Researcher: The target is a DUF2507 domain-containing protein from Bacillaceae.

Target sequence: MSDLTSLEEKTQVESDPLTVPAYGYELIREILIPELLGRDTPDLLYWAGKRIARLFPLNAVEEAYAFFQKVGWGNLEVVKQTKNEIIYQLSSELIEKRLKEKGKCTFQLEAGYLAQQYEQTKKVIAEAFEDPKRKEKKVTITVRWDSKDPIEE

Starting minibinder: DDRYNRFFFEFDREDGGDEPVAVVVRRIRPDDEDDTDGVEFDPDYLNYRAVYFDRDGRIRARHIRVPKRELRSLRRELRRQARELVRQ

Predicted structure:
């Protein structure tokens, strides 16, 4: 048996994940960030999502489910998939609370992340669109892509 | 059609900086609740809001428009206009 391999496995099993209160997470996400970025927060978060995807690239788009859990973005499920489009449904307790609030909230961060992961894993131009469904207390995120710019013939 | 509602472009910096300038371009409509202040809507044009960080790190937002007629590529035209914005 390799001593190094056995030690690494034991060390990994003994590690506990760091957690923070959800209130602090939401204070940054839903109050501080919009206060700092102002009226253009949704568009800037779309950009930031693409940036995060570049910093943490996936090998396959299906790995996005685990990433969403890891960073607290919620549970991502496929609703429908076609040749050049996939529709996700995103949910969590935090999302339900945000959608109950009177003010607007945005999910452009998650949309930008997904769009970029499709671009870099599939080598396509992709964009994503979010549509919060307040009655369902969930968010629909649609990713659409083309191999090239739209062709106008 | 949602395909035309958002675009994302990146341009190399003319000052030789390492980080490209990114521009988020989003469709706006006269009945939108936000981002329509001071925008003159012409029925012959599509209207977009472009958001980017300028060379001083400030957030800039600009309105751009594209004619509906005789347009060969919406994406290419929006990219061209976005590039001109970041050059200013």

Modeller: All structures and binding effects here come from computer prediction rather than measurement.

Researcher: The first candidate carries D34E and I59E. Would you keep it or drop it?

Modeller: Drop it; predicted binding suffers badly. In the starting design, binder Asp34 forms a salt bridge with target Lys104, and binder Ile59 rests against target Leu44. The candidate has no reliable bound structure. A charged side chain probably suits that leucine poorly, but the substitutions can't be judged separately.

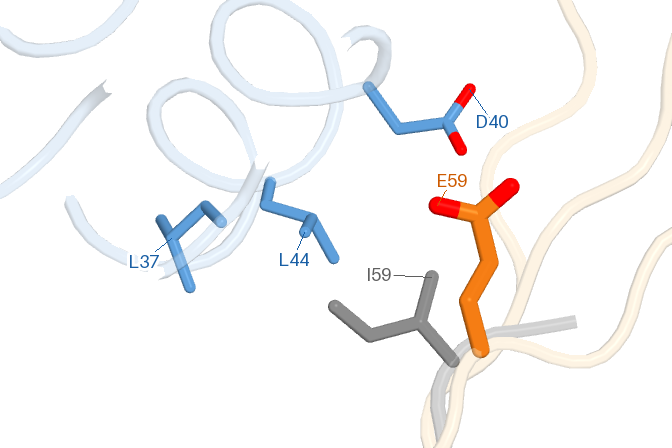
I59E overlaid on the earlier pose near target Leu37, Asp40 and Leu44, with the old side chain gray, the new one orange and target residues blue. These views use one predicted model apiece and draw its polar contacts as dashes; a bond that most other predictions lack is treated as absent in the text.

Researcher: Does the candidate with R6Q and V51T lose affinity?

Modeller: No, it gains predicted affinity and becomes the best design so far. On the binder's first strand, Gln6 keeps arginine's contact with target Tyr46 and its hydrogen bonds to Gln108 and the Ala128 backbone, and also reaches Phe129. Binder Thr51 gives up valine's contact with target Leu44 but hydrogen-bonds to Asp43, a natural partner for its hydroxyl. The pose shifts too, letting binder Arg49 pair with Asp43, so the credit is hard to assign.

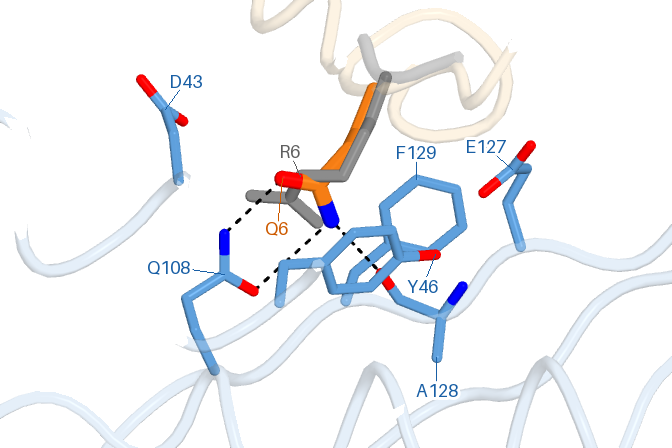
R6Q with target Tyr46, Gln108, Ala128 and Phe129.

Researcher: Would a candidate with A22V and R76V outcompete the best design so far?

Modeller: No, it is predicted to lose by a wide margin, with no dependable pose. Binder Ala22, on the second strand, only grazes target Trp47, and binder Arg76, in the helix, has no consistent target contact. Such sparse contacts don't explain the loss.

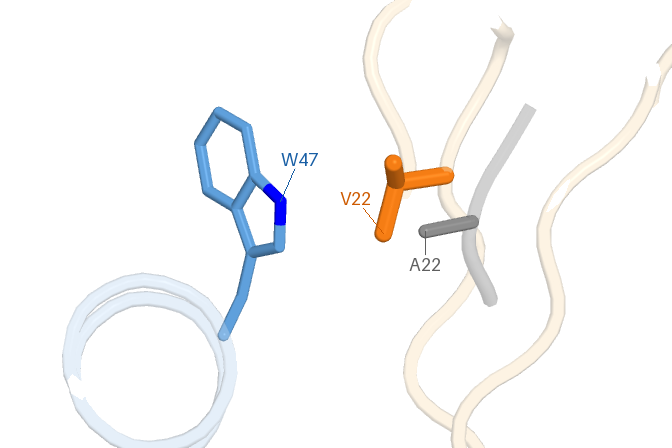
A22V beside target Trp47.

Researcher: Explain briefly how F8H with A61L changes binding.

Modeller: The pair severely erodes predicted binding, leaving the pose uncertain. Binder Phe8 lies against target Trp47 and Lys50 while its backbone hydrogen-bonds to Glu127; binder Ala61 just brushes target Asp40. Histidine's smaller, more polar ring may cover that surface less well, or leucine may crowd the aspartate.

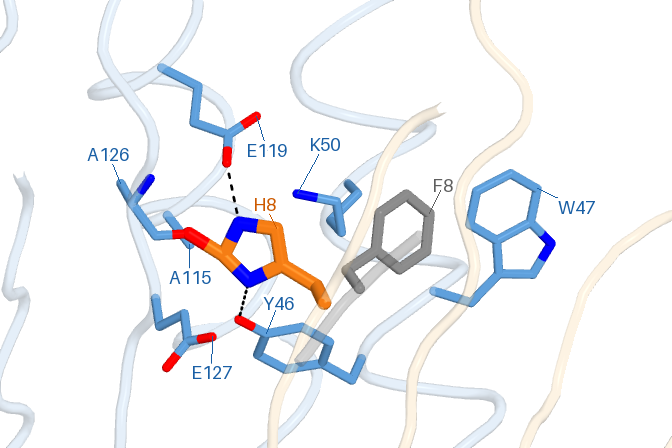
F8H near target Trp47, Lys50 and Glu127.

Researcher: Are A22R and R26A likely to harm binding?

Modeller: Yes, they are predicted to be very harmful, and no trustworthy complex emerges. Alanine cannot supply binder Arg26's salt bridge to target Asp43. Arginine at binder position 22 also brings bulk and charge beside target Trp47. Both larger replacements for Ala22 accompany heavy losses, so space may be limited, though neither appears alone.

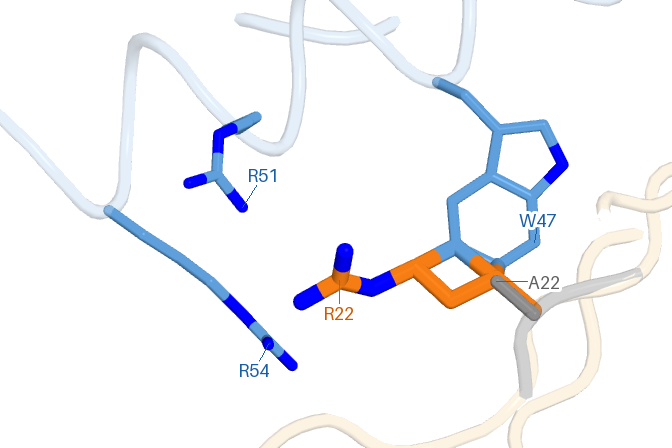
A22R near target Trp47, Arg51 and Arg54.

Researcher: What do D2L and E33V do to binding?

Modeller: They strengthen it in the prediction, and both carry forward. In the binder's opening loop, Asp2 has a salt bridge with target Arg144; Leu2 instead nestles against target Phe129 and Thr142. Nonpolar contact may be worth more here than an exposed charge pair. Binder position 33 has no stable target contact before or after, though an indirect contribution is possible.

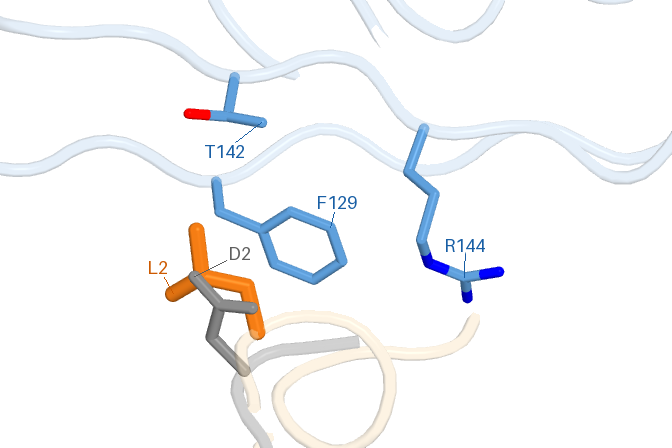
D2L with target Phe129, Thr142 and Arg144.

Researcher: Would you keep or drop a candidate with Q6H and R75N?

Modeller: Drop it; modelled binding falls sharply. Binder His6 retains target Tyr46 and the hydrogen bond to the Ala128 backbone, but loses glutamine's contacts with Gln108 and Phe129, perhaps because a rigid ring cannot adapt as well. In the binder's helix, the shorter Asn75 gives up arginine's contact with target Ile125. Either loss could matter.

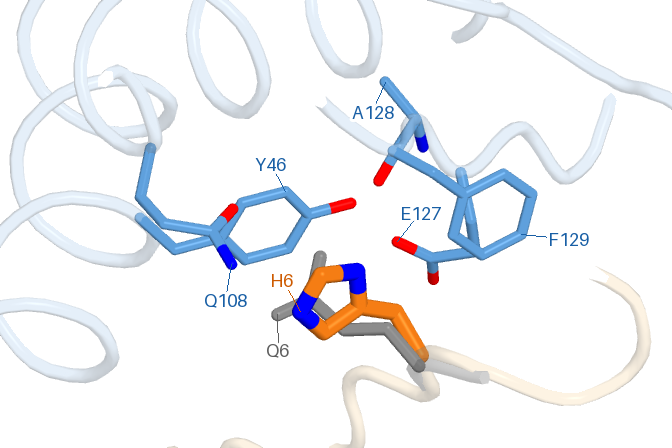
Q6H with target Tyr46, Gln108, Ala128 and Phe129.

Researcher: Does the candidate with E10W and I59H lose affinity?

Modeller: Yes, much of its predicted affinity is lost, and its placement is unreliable. Tryptophan cannot replace binder Glu10's salt bridge with target Arg54. Histidine puts a polar ring where binder Ile59, on the fourth strand, meets target Asp40 and Leu44. Both changes plausibly spoil a chemical match.

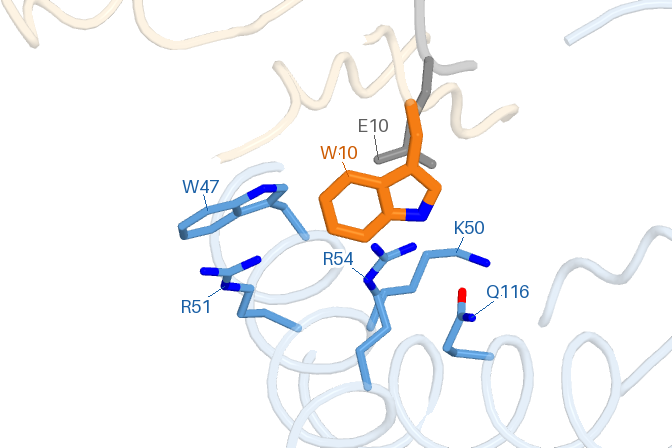
E10W near target Trp47, Lys50, Arg51 and Arg54.

Researcher: Would N5E with D34Y outcompete the best design so far?

Modeller: Yes, the prediction says it would, so this candidate takes over. Binder Asp34 has no lasting target contact by this stage, whereas Tyr34 lays its ring against target Pro42 and Lys104. Its loop neighbours join in, Val33 touching target Lys104 and Asp35 leaning on target Arg39. Binder Glu5 touches target Phe129 as asparagine does, and binder Leu2 now reaches target Arg144. A better seated loop is an appealing explanation, but Glu5 may contribute.

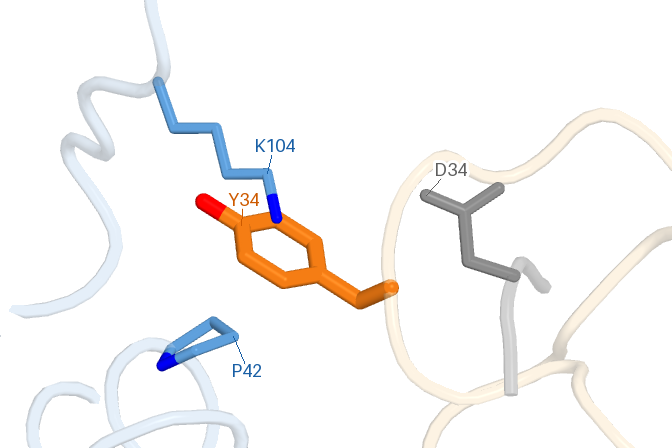
D34Y beside target Pro42 and Lys104, with the old binder overlaid on the new pose.

Researcher: How do V33D and R49N change binding?

Modeller: They erode predicted binding. Binder Asp33 loses valine's contact with target Lys104. On the third strand, binder Arg49 bridges to target Asp40 and Asp43, while Asn49 only hydrogen-bonds to Asp43. Binder Asp35 also leaves target Arg39 and sits near those aspartates. The binder probably becomes too negative for this acidic patch.

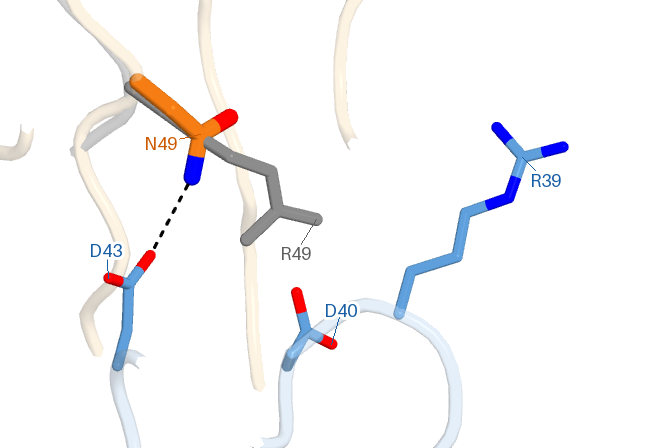
R49N with target Arg39, Asp40 and Asp43.

Researcher: Is the combination of E5A and R49L likely to be harmful?

Modeller: Yes, the expected harm is large. Binder Leu49 scarcely reaches target Asp43 and cannot form arginine's salt bridges, again suggesting that positive charge matters here. Binder Ala5 still touches target Phe129, but binder Leu2 and Val33 slip away from target Arg144 and Lys104, respectively.

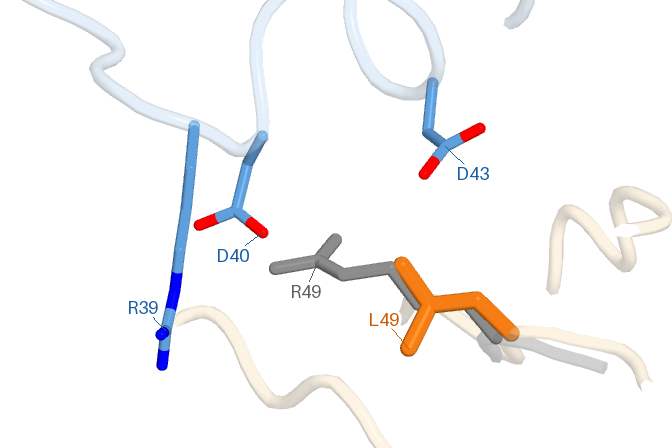
R49L with target Arg39, Asp40 and Asp43.

Researcher: What do F8Y and N47P do to binding?

Modeller: Nothing notable; predicted binding holds steady, and neither is carried forward. Binder Tyr8 preserves phenylalanine's contacts with target Trp47 and Lys50 and the backbone hydrogen bond to Glu127, so an added hydroxyl seems tolerated. Binder position 47 stays clear of the target as asparagine or proline. Elsewhere, binder Tyr34 gains target Thr41 and Thr106, while binder Leu2 loses target Arg144.

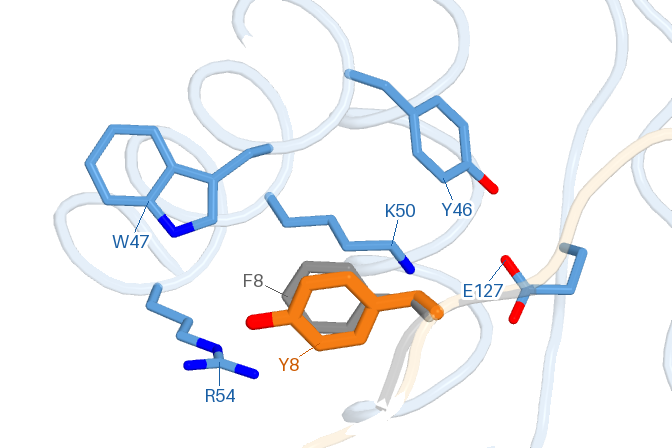
F8Y with target Trp47, Lys50 and Glu127.

Researcher: And L2D with Q6R: keep or drop?

Modeller: Drop it; computed binding suffers greatly. Both restore starting residues. Binder Asp2 regains its salt bridge with target Arg144 and still touches Phe129, but loses Thr142. Binder Arg6 keeps glutamine's hydrogen bonds yet loses target Phe129, and binder Arg49 parts from target Asp43. Together, leucine and glutamine seem to fit this target strand better than the charged originals.

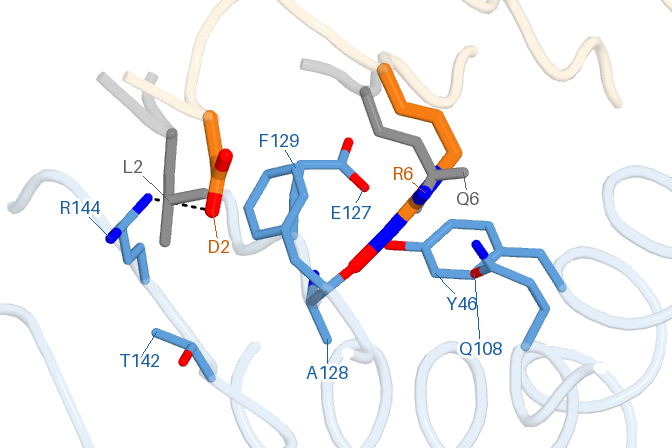
Q6R and L2D with target Tyr46, Gln108, Phe129, Thr142 and Arg144.

Researcher: Does a candidate carrying V24I and I59F lose affinity?

Modeller: Yes, predicted affinity drops. Binder Ile24 keeps valine's contacts with target Tyr46 and Trp47 but loses Asp43, while binder Phe59 still meets target Asp40 and Leu44. Binder Gln6 trades its hydrogen bonds to target Gln108 and Ala128 for one to Tyr46. The added bulk may nudge the binder's sheet out of position.

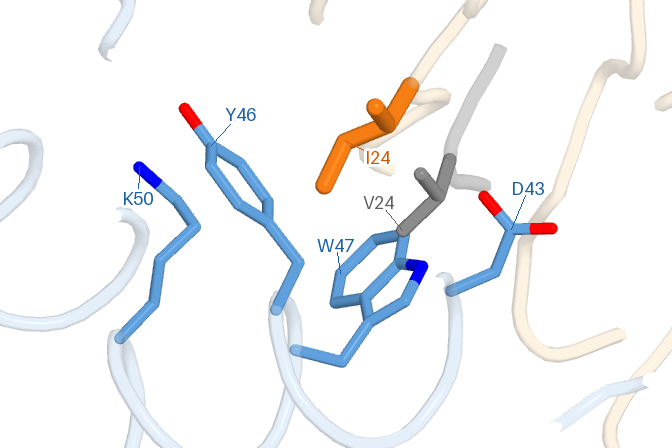
V24I with target Asp43, Tyr46 and Trp47.

Researcher: Would E5D with Y34F outcompete the best design so far?

Modeller: No, it is predicted to fall far behind. Binder Asp5 still touches target Phe129, and binder Phe34 keeps target Pro42 and Lys104 and adds Thr106. Binder Leu2 loses target Arg144, though that also happens without penalty in the F8Y and N47P candidate, and binder Thr51 loses target Asp40. These small shifts don't account for so large a drop.

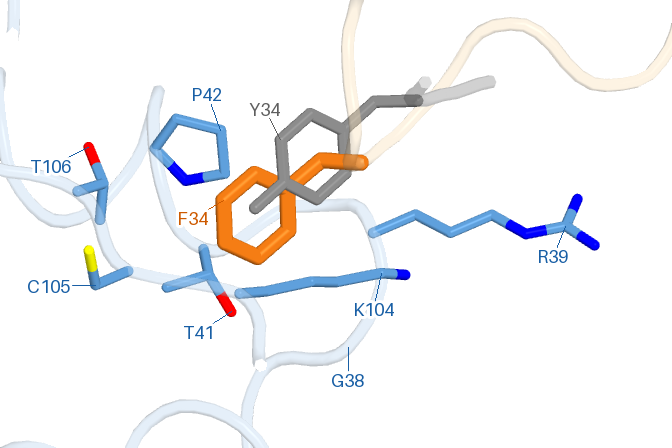
Y34F with target Pro42, Lys104 and Thr106.

Researcher: Which design is best overall?

Modeller: The one combining D2L, N5E, R6Q, E33V, D34Y and V51T. It has a confidently modelled interface and is predicted to bind far better than the starting design.

Final sequence: DLRYEQFFFEFDREDGGDEPVAVVVRRIRPDDVYDTDGVEFDPDYLNYRATYFDRDGRIRARHIRVPKRELRSLRRELRRQARELVRQ

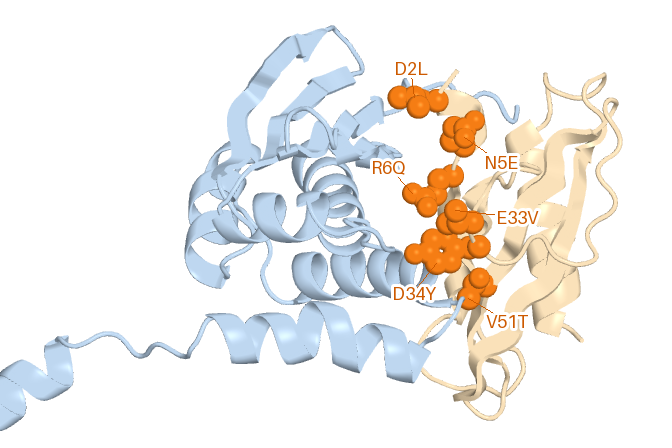
The final complex, with the target pale blue, the binder pale orange and side chains differing from the start as orange spheres.

Researcher: What does this target want from a binder?

Modeller: Paired substitutions make single-position lessons tentative, but the predictions favor nonpolar cover for target Leu44, Tyr46 and Trp47. That means phenylalanine or tyrosine at binder position 8, along with binder Val24, Phe53 and Ile59. Around target Phe129, they favor binder Leu2 and Glu5, with Gln6 hydrogen-bonding to target Gln108 and Ala128.

The target's acidic Asp40 and Asp43 suit binder Arg26, Arg49 and the hydroxyl of Thr51, while target Arg54 and Arg39 pair with binder Glu10 and Asp35, respectively. At the edges, binder Val33 and Tyr34 cover target Lys104, and binder Arg75 lies along target Ile125.

The predictions argue against removing the arginines facing the acidic patch, enlarging binder positions 22 and 24, putting polar or bulkier residues at 59, using histidine at 6 or 8, and shortening Glu5 or taking Tyr34's hydroxyl away.